User: A methionine on one of the target's strands sits among hydrophobic side chains from all three loops of my nanobody. The target is a Tat pathway signal protein from an unclassified Rhizobium, possibly just one domain of it.

Target: MMAAATLPGQLLAQEARLSVELNEVAPSEKGCKLTFVATNGLARSLDKASFEFVLFDGKGLVERMAVLDFRDLPAGKMKVRQFDLAGTKCDQVKSLLINDAPVCTGEGVAKDACMKALATGSKLPVELKG

Starting nanobody: QVQLQESGGGLVQPGGSLRLSCAASGSTFIPNIMGWYRQDPGKGRELVALIFKGGNTYYAGSVKGRFTISRDNAKNTVYLEMSSLKPEDTAVYYCNAIYFDASGTKSDFWGQGTQVTVSS

Structure prediction before any mutation:
Amino acid sequence: MMAAATLPGQLLAQEARLSVELNEVAPSEKGCKLTFVATNGLARSLDKASFEFVLFDGKGLVERMAVLDFRDLPAGKMKVRQFDLAGTKCDQVKSLLINDAPVCTGEGVAKDACMKALATGSKLPVELKG
Amino acid sequence: QVQLQESGGGLVQPGGSLRLSCAASGSTFIPNIMGWYRQDPGKGRELVALIFKGGNTYYAGSVKGRFTISRDNAKNTVYLEMSSLKPEDTAVYYCNAIYFDASGTKSDFWGQGTQVTVSS
């Protein structure tokens, strides 16, 4: 009776998402600052999560690619992560793609878990895809 | 130095298939991104598909499910398998290769284009 009653993780895994939402794009001294809200809906904490972002300009051309380190993402927690993209003008940030998660680690975490669970969104006209 | 040579374009009927190839020469480094763009006369280039060094792909919505991009890193060659072709796929198709240095600075190279015409 035990193990079946204690499998909320399997139920959560069907709906469990690692949510990354673009919250703000704002000029900074060095370039363009991006603010994300990441919510780890997985049953397992992530000790380190890094995502490979692709920045598209207004013509649909790839302008920049960067790996952004979201650091730890504890299970069930929401974190704000900010990144200053030196040398990037904010008016050239037209859409973003999360292409890969080169680092996705934690106890019991498969290396492909971050991309498989990824759900992206945006509070802005700038789209975030993945 | 880096040069891209497209091939495989031509005339095809609606519903038909074509395979485009693009070989990169002049560098031993593997491009971070290779891809295909297309352009109608008098318009800007439109993204069709990208393939990343690690094998991940991205497709424009208009071609997803019909086109498949792949690459052979040993030959520095990218392919575009086009199926279920429609008249609106008619365009000059350009190959693109993108390199990023350690600071994130982009160097990109373009082929001269290959014509694809989808017509009865």

Model: That is the target's M65, numbering each chain sequentially, without an antibody scheme. Every structure and binding verdict here is computed, not measured. Each mutant is built on and compared with the working design, the best so far.

User: Evaluate binder swaps F52Y and Y58F together. F52 lies against target V54, M65 and N99; Y58 touches target L97 and hydrogen-bonds to K129.

Model: Predicted affinity drops sharply, and no reliable complex emerges. A hydroxyl added in greasy surroundings could be costly, as could the one removed, but this mutant cannot separate them.

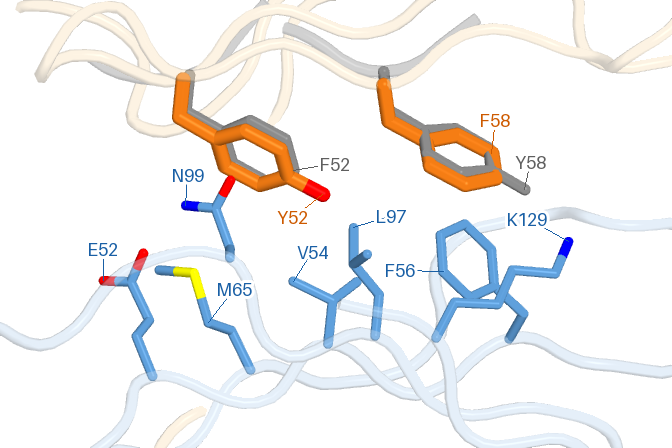
F52Y and Y58F near target V54, M65, L97 and K129, with old side chains gray, new ones orange and target residues blue. Throughout, dashed lines are the polar contacts of just the one model drawn; the text counts only contacts that most of the models share.

User: Does F100H weaken or strengthen binding? This CDR3 phenylalanine rests on target R64 and M65.

Model: It greatly weakens predicted binding, leaving no trustworthy pose. The smaller, more polar ring probably makes a poor cover for methionine and the aliphatic stretch of arginine.

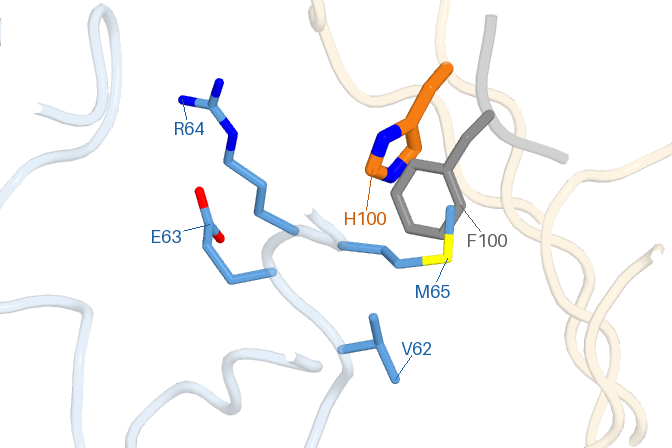
F100H beside target R64 and M65.

User: Is binding better or worse with N56H? In CDR2, N56 hydrogen-bonds to the backbone of target N99.

Model: Worse, the prediction says. Histidine touches and hydrogen-bonds to target D100 instead. The compact amide seems to fit against the backbone in a way the ring cannot.

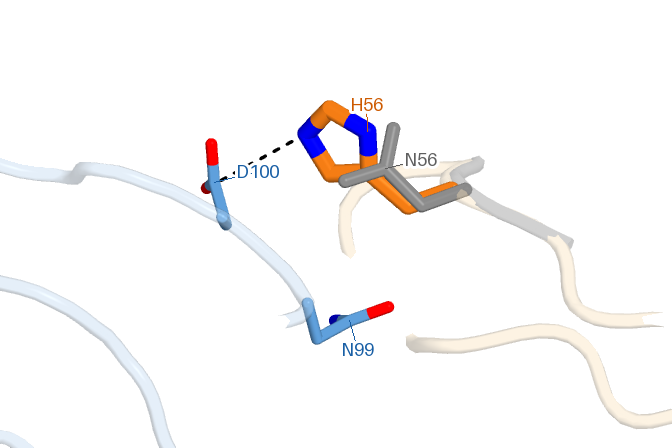
N56H with target N99 and D100.

User: Evaluate L50K, N56Y and F100G. L50 contacts target F56, N56 bonds to target N99, and F100 covers target R64 and M65.

Model: Computed affinity falls steeply, with no dependable placement. Putting charge on a hydrophobic contact, enlarging the amide position or deleting a ring could each be responsible.

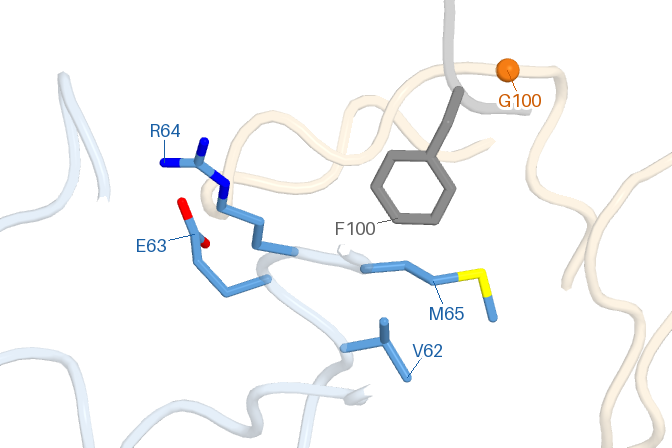
F100G by target R64 and M65, with the mutant laid onto the earlier pose.

User: Does F100Y, at that same contact with target R64 and M65, weaken or strengthen binding?

Model: It weakens modelled binding severely, and the pose becomes uncertain. Only a hydroxyl is added, so the site apparently lacks either room or a partner for it.

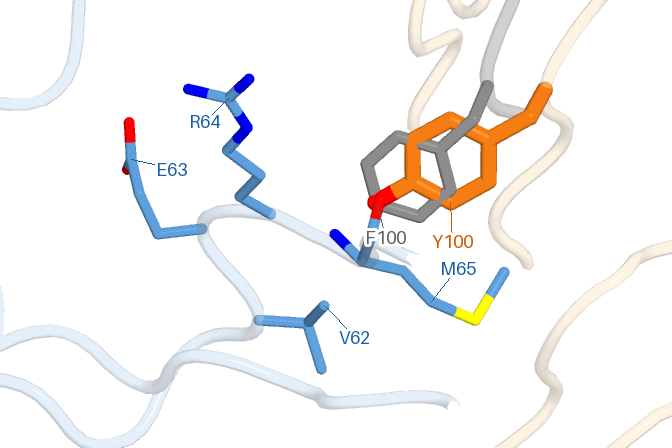
F100Y beside target R64 and M65.

User: Better or worse with F52M and N56R? F52 touches target V54, M65 and N99, and N56 bonds to that last residue's backbone.

Model: Worse, as modelled. M52 keeps target V54 and N99 but misses M65. R56 leans on target N99 and bonds to the backbone of target I98 and G130. Those bonds apparently cannot repay the lost ring and amide.

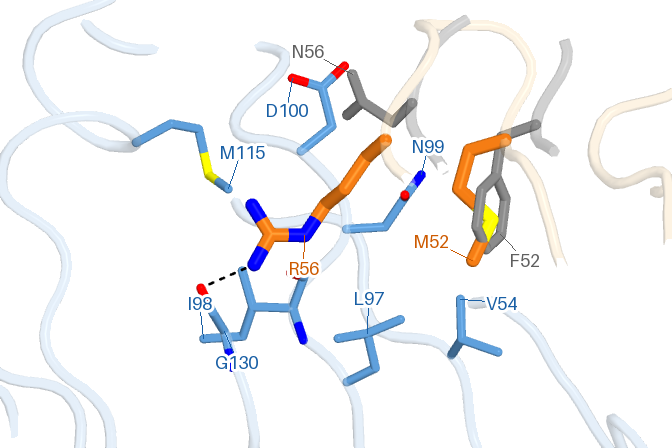
N56R and F52M among target V54, I98, N99 and G130.

User: Evaluate F52G, F100H and K106R. Both phenylalanines contact target M65, and K106 in CDR3 hydrogen-bonds to the backbone of target V62.

Model: Predicted affinity decreases greatly, without a credible complex. F100H does that by itself, so this says little about the other swaps.

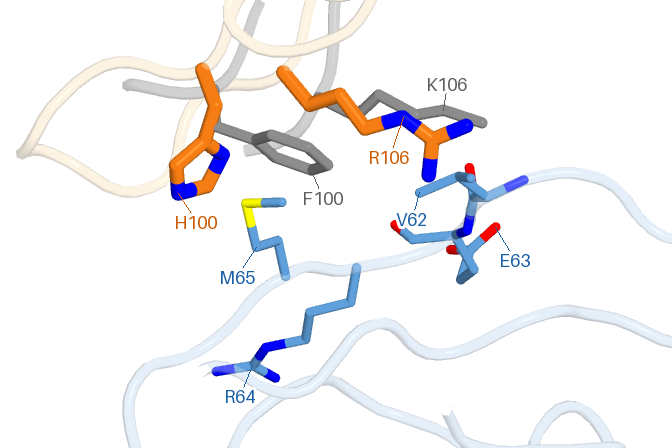
F100H and K106R near target V62, E63, R64 and M65, with the mutant laid onto the earlier pose.

User: Do F52K and F100I, replacing both rings around target M65, weaken or strengthen binding?

Model: They are expected to weaken it heavily, and no pose is convincing. Lysine brings charge to a largely nonpolar patch and isoleucine lacks a flat face; either might be the cause.

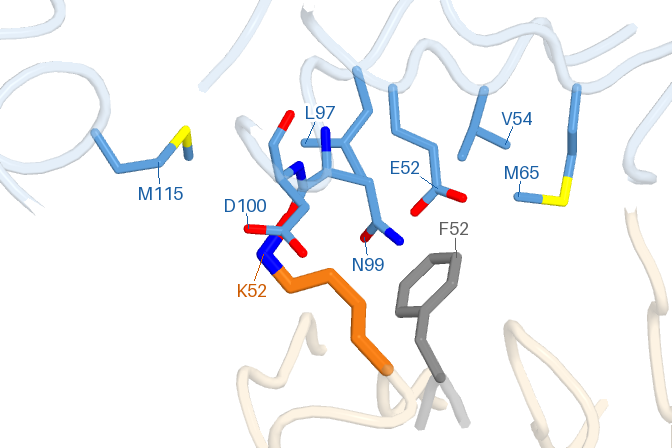
F52K near target V54, M65 and N99.

User: Better or worse with F52L, Y58E and F100N? These replace the rings on target V54 and M65, on L97 and K129, and on R64 and M65.

Model: Much worse in the prediction, with no settled binding mode. Glutamate could in principle pair with target K129, but losing so much aromatic surface probably outweighs that.

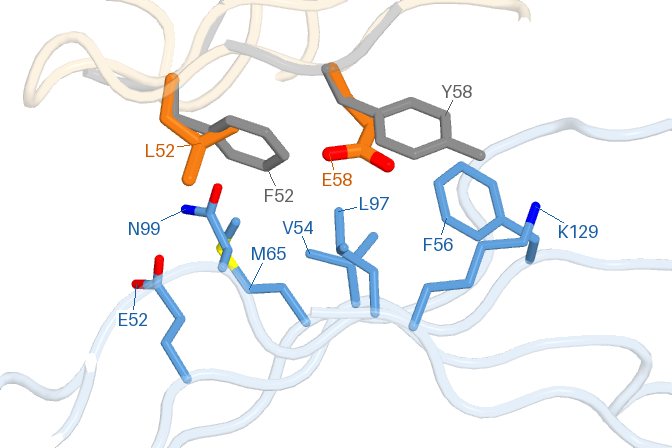
F52L and Y58E near target V54, M65, L97 and K129, with the mutant laid onto the earlier pose.

User: Evaluate I33F. This CDR1 isoleucine sits against target V62 and M65.

Model: Modelled affinity decreases. F33 reaches target V54 and M65, and binder L50 picks up target V62, but binder F52 loses M65. The added bulk seems to crowd out a useful neighbour.

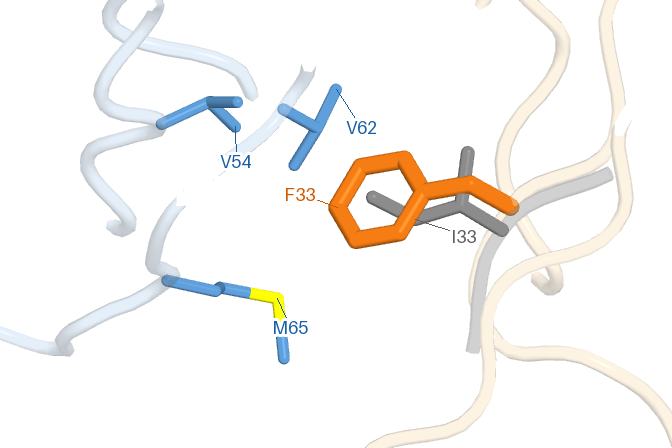
I33F among target V54, V62 and M65.

User: Do Y58H and D108M weaken or strengthen binding? Y58 contacts target L97 and K129, while D108 in CDR3 has no stable partner.

Model: They strengthen predicted binding, and this mutant becomes the working design. H58 keeps target L97 but gives up K129, so that hydrogen bond looks dispensable. M108 grazes target V62. Replacing an acid near this greasy loop may help, though neither swap is isolated.

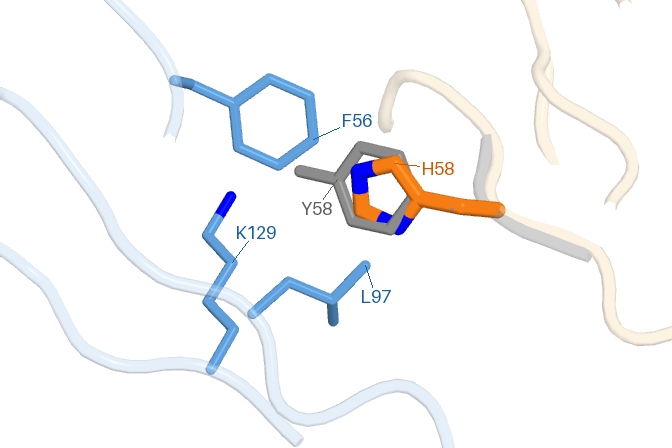
Y58H with target F56, L97 and K129.

User: Better or worse with N56L? N56 now nestles against target N99 as well as bonding to its backbone.

Model: Far worse, by prediction, and the complex cannot be placed reliably. Leucine is similar in size but its side chain cannot hydrogen-bond, suggesting that the polar amide matters here.

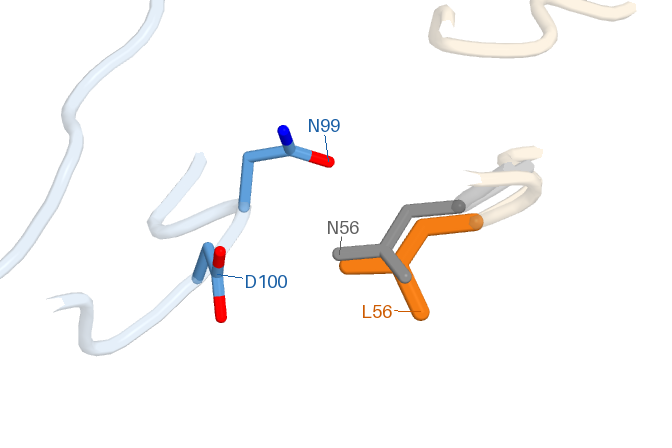
N56L beside target N99 and D100.

User: Evaluate P31F, N32S and I98V. The two CDR1 residues make no lasting contact; binder I98 in CDR3 touches target V62.

Model: Computed affinity increases, and all three swaps are carried forward. F31 stays off the target, S32 brushes target M65, and V98 lets go of target V62, while binder M108 settles on target L61. The loops may sit more comfortably, but the contacts single out no cause.

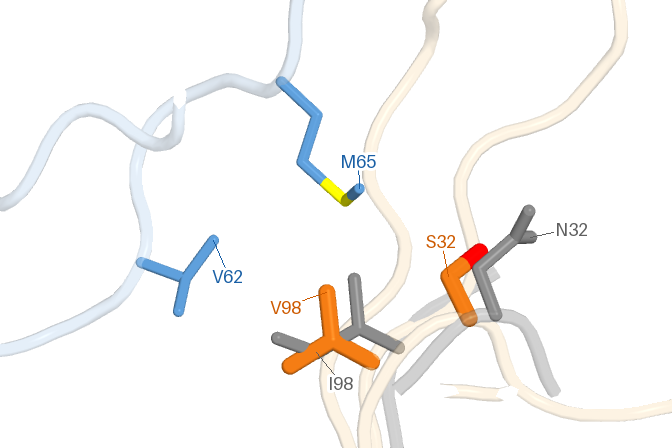
I98V and N32S near target V62 and M65.

User: Do F52T, N56R and K106G weaken or strengthen binding? F52 now touches target V54, M65, L97 and N99. N56 holds the target N99 backbone, and K106 bonds to target V62 and forms a salt bridge with E63.

Model: They weaken modelled binding markedly, and the nanobody shifts. T52 only skims target N99, G106 only skims target M65, and R56 bonds to the backbone of target I98, N99 and G130. Binder I33 loses its contacts, and F100 trades target R64 for V54. Despite new contacts from binder Y37 and H58, losing the ring and lysine plausibly unseats the interface.

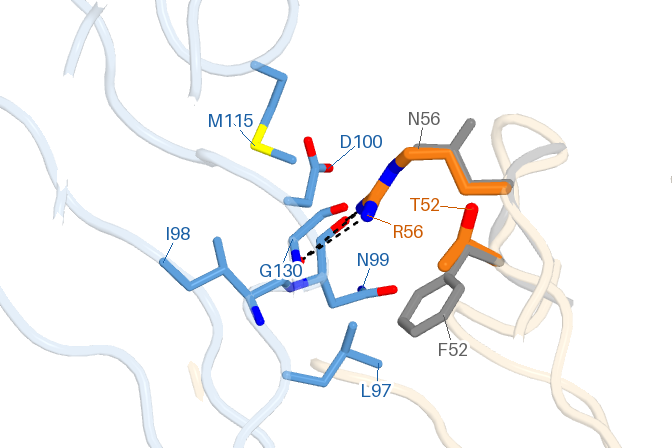
N56R and F52T near target I98, N99 and G130, with the old binder laid onto the new pose.

User: Better or worse with I33V, where isoleucine meets target V62 and M65?

Model: Better, according to the prediction, so V33 joins the working design. It touches both residues only lightly, and framework Y37 gains target G60. Together with I33F, this suggests a tight spot where slightly less bulk lets the surfaces close.

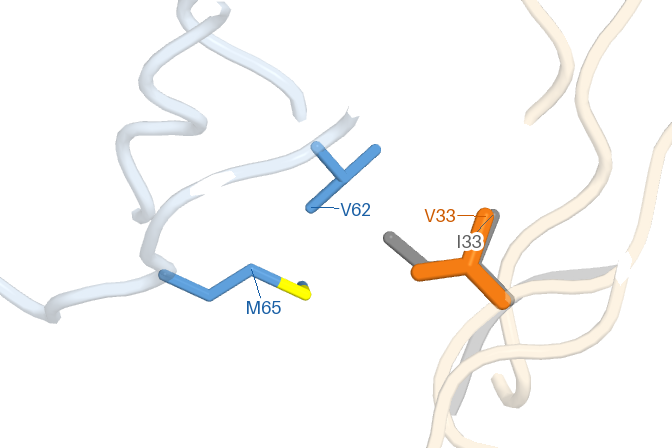
I33V beside target V62 and M65.

User: Evaluate V33A, L50V and N56Y. V33 grazes target V62 and M65, L50 rests on target F56, and N56 bonds to the target N99 backbone.

Model: Predicted affinity decreases substantially. A33 loses contact, while V50 keeps target F56 and binder H58 joins it there. Y56 lies against target N99 and bonds to D100, and binder K106 loses its bond to target V62. The missing backbone bonds are plausible culprits, though trimming the hydrophobic residues may contribute.

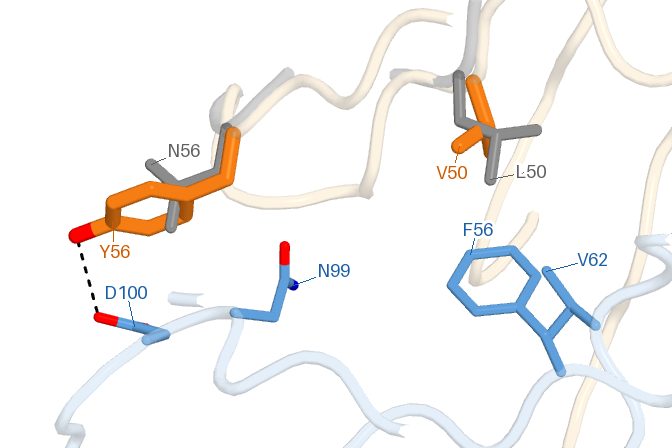
N56Y and L50V with target F56, V62, N99 and D100.

User: Does K106N weaken or strengthen binding? K106 bonds to the target V62 backbone and pairs with target E63.

Model: It is predicted to weaken binding greatly. N106 makes only glancing contact with either residue. Short and neutral, asparagine apparently lacks the reach for the backbone bond and the charge for the salt bridge.

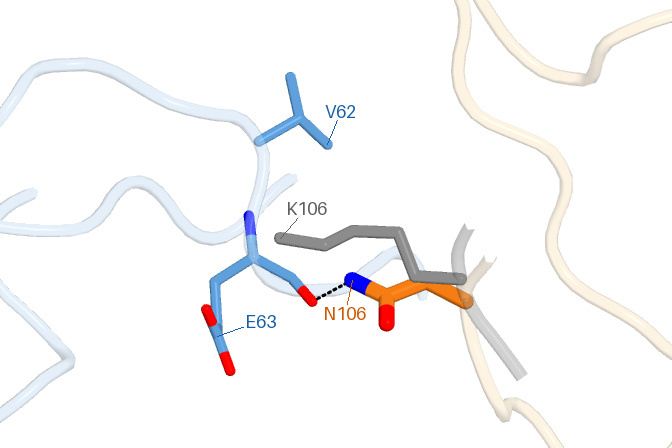
K106N beside target V62 and E63.

User: Which design is best overall, and what does this target want?

Model: The best carries P31F, N32S, I33V, Y58H, I98V and D108M. It is predicted to bind far better than the start, with a confidently modelled interface.

Final nanobody: QVQLQESGGGLVQPGGSLRLSCAASGSTFIFSVMGWYRQDPGKGRELVALIFKGGNTHYAGSVKGRFTISRDNAKNTVYLEMSSLKPEDTAVYYCNAVYFDASGTKSMFWGQGTQVTVSS

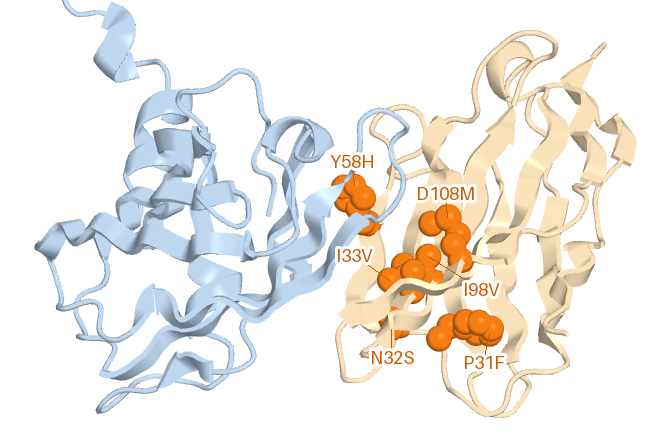
The whole final complex, with the target pale blue, the binder pale orange and side chains that differ from the start as orange spheres.

The predictions favor two phenylalanines around target M65: binder F52, also covering target V54, L97 and N99, and binder F100, spanning target V62 through M65. The evidence is firmer for F100, since F52 never changes alone. Two polar anchors accompany them: a compact asparagine at binder 56 for the target N99 backbone, and a long, positive lysine at binder 106 for the target V62 backbone and E63.

Around these, the favored design sets binder Y37, M108 and W110 against target L61, with Y37 also bonding to the target G60 backbone. Binder L50 covers target F56, and H58 covers target L97. Binder 33 does best with a modest hydrophobe, valine.

The predictions argue against bulk at binder 33, polar rings at 100, bigger or nonpolar side chains at 56, and a short, neutral residue at 106.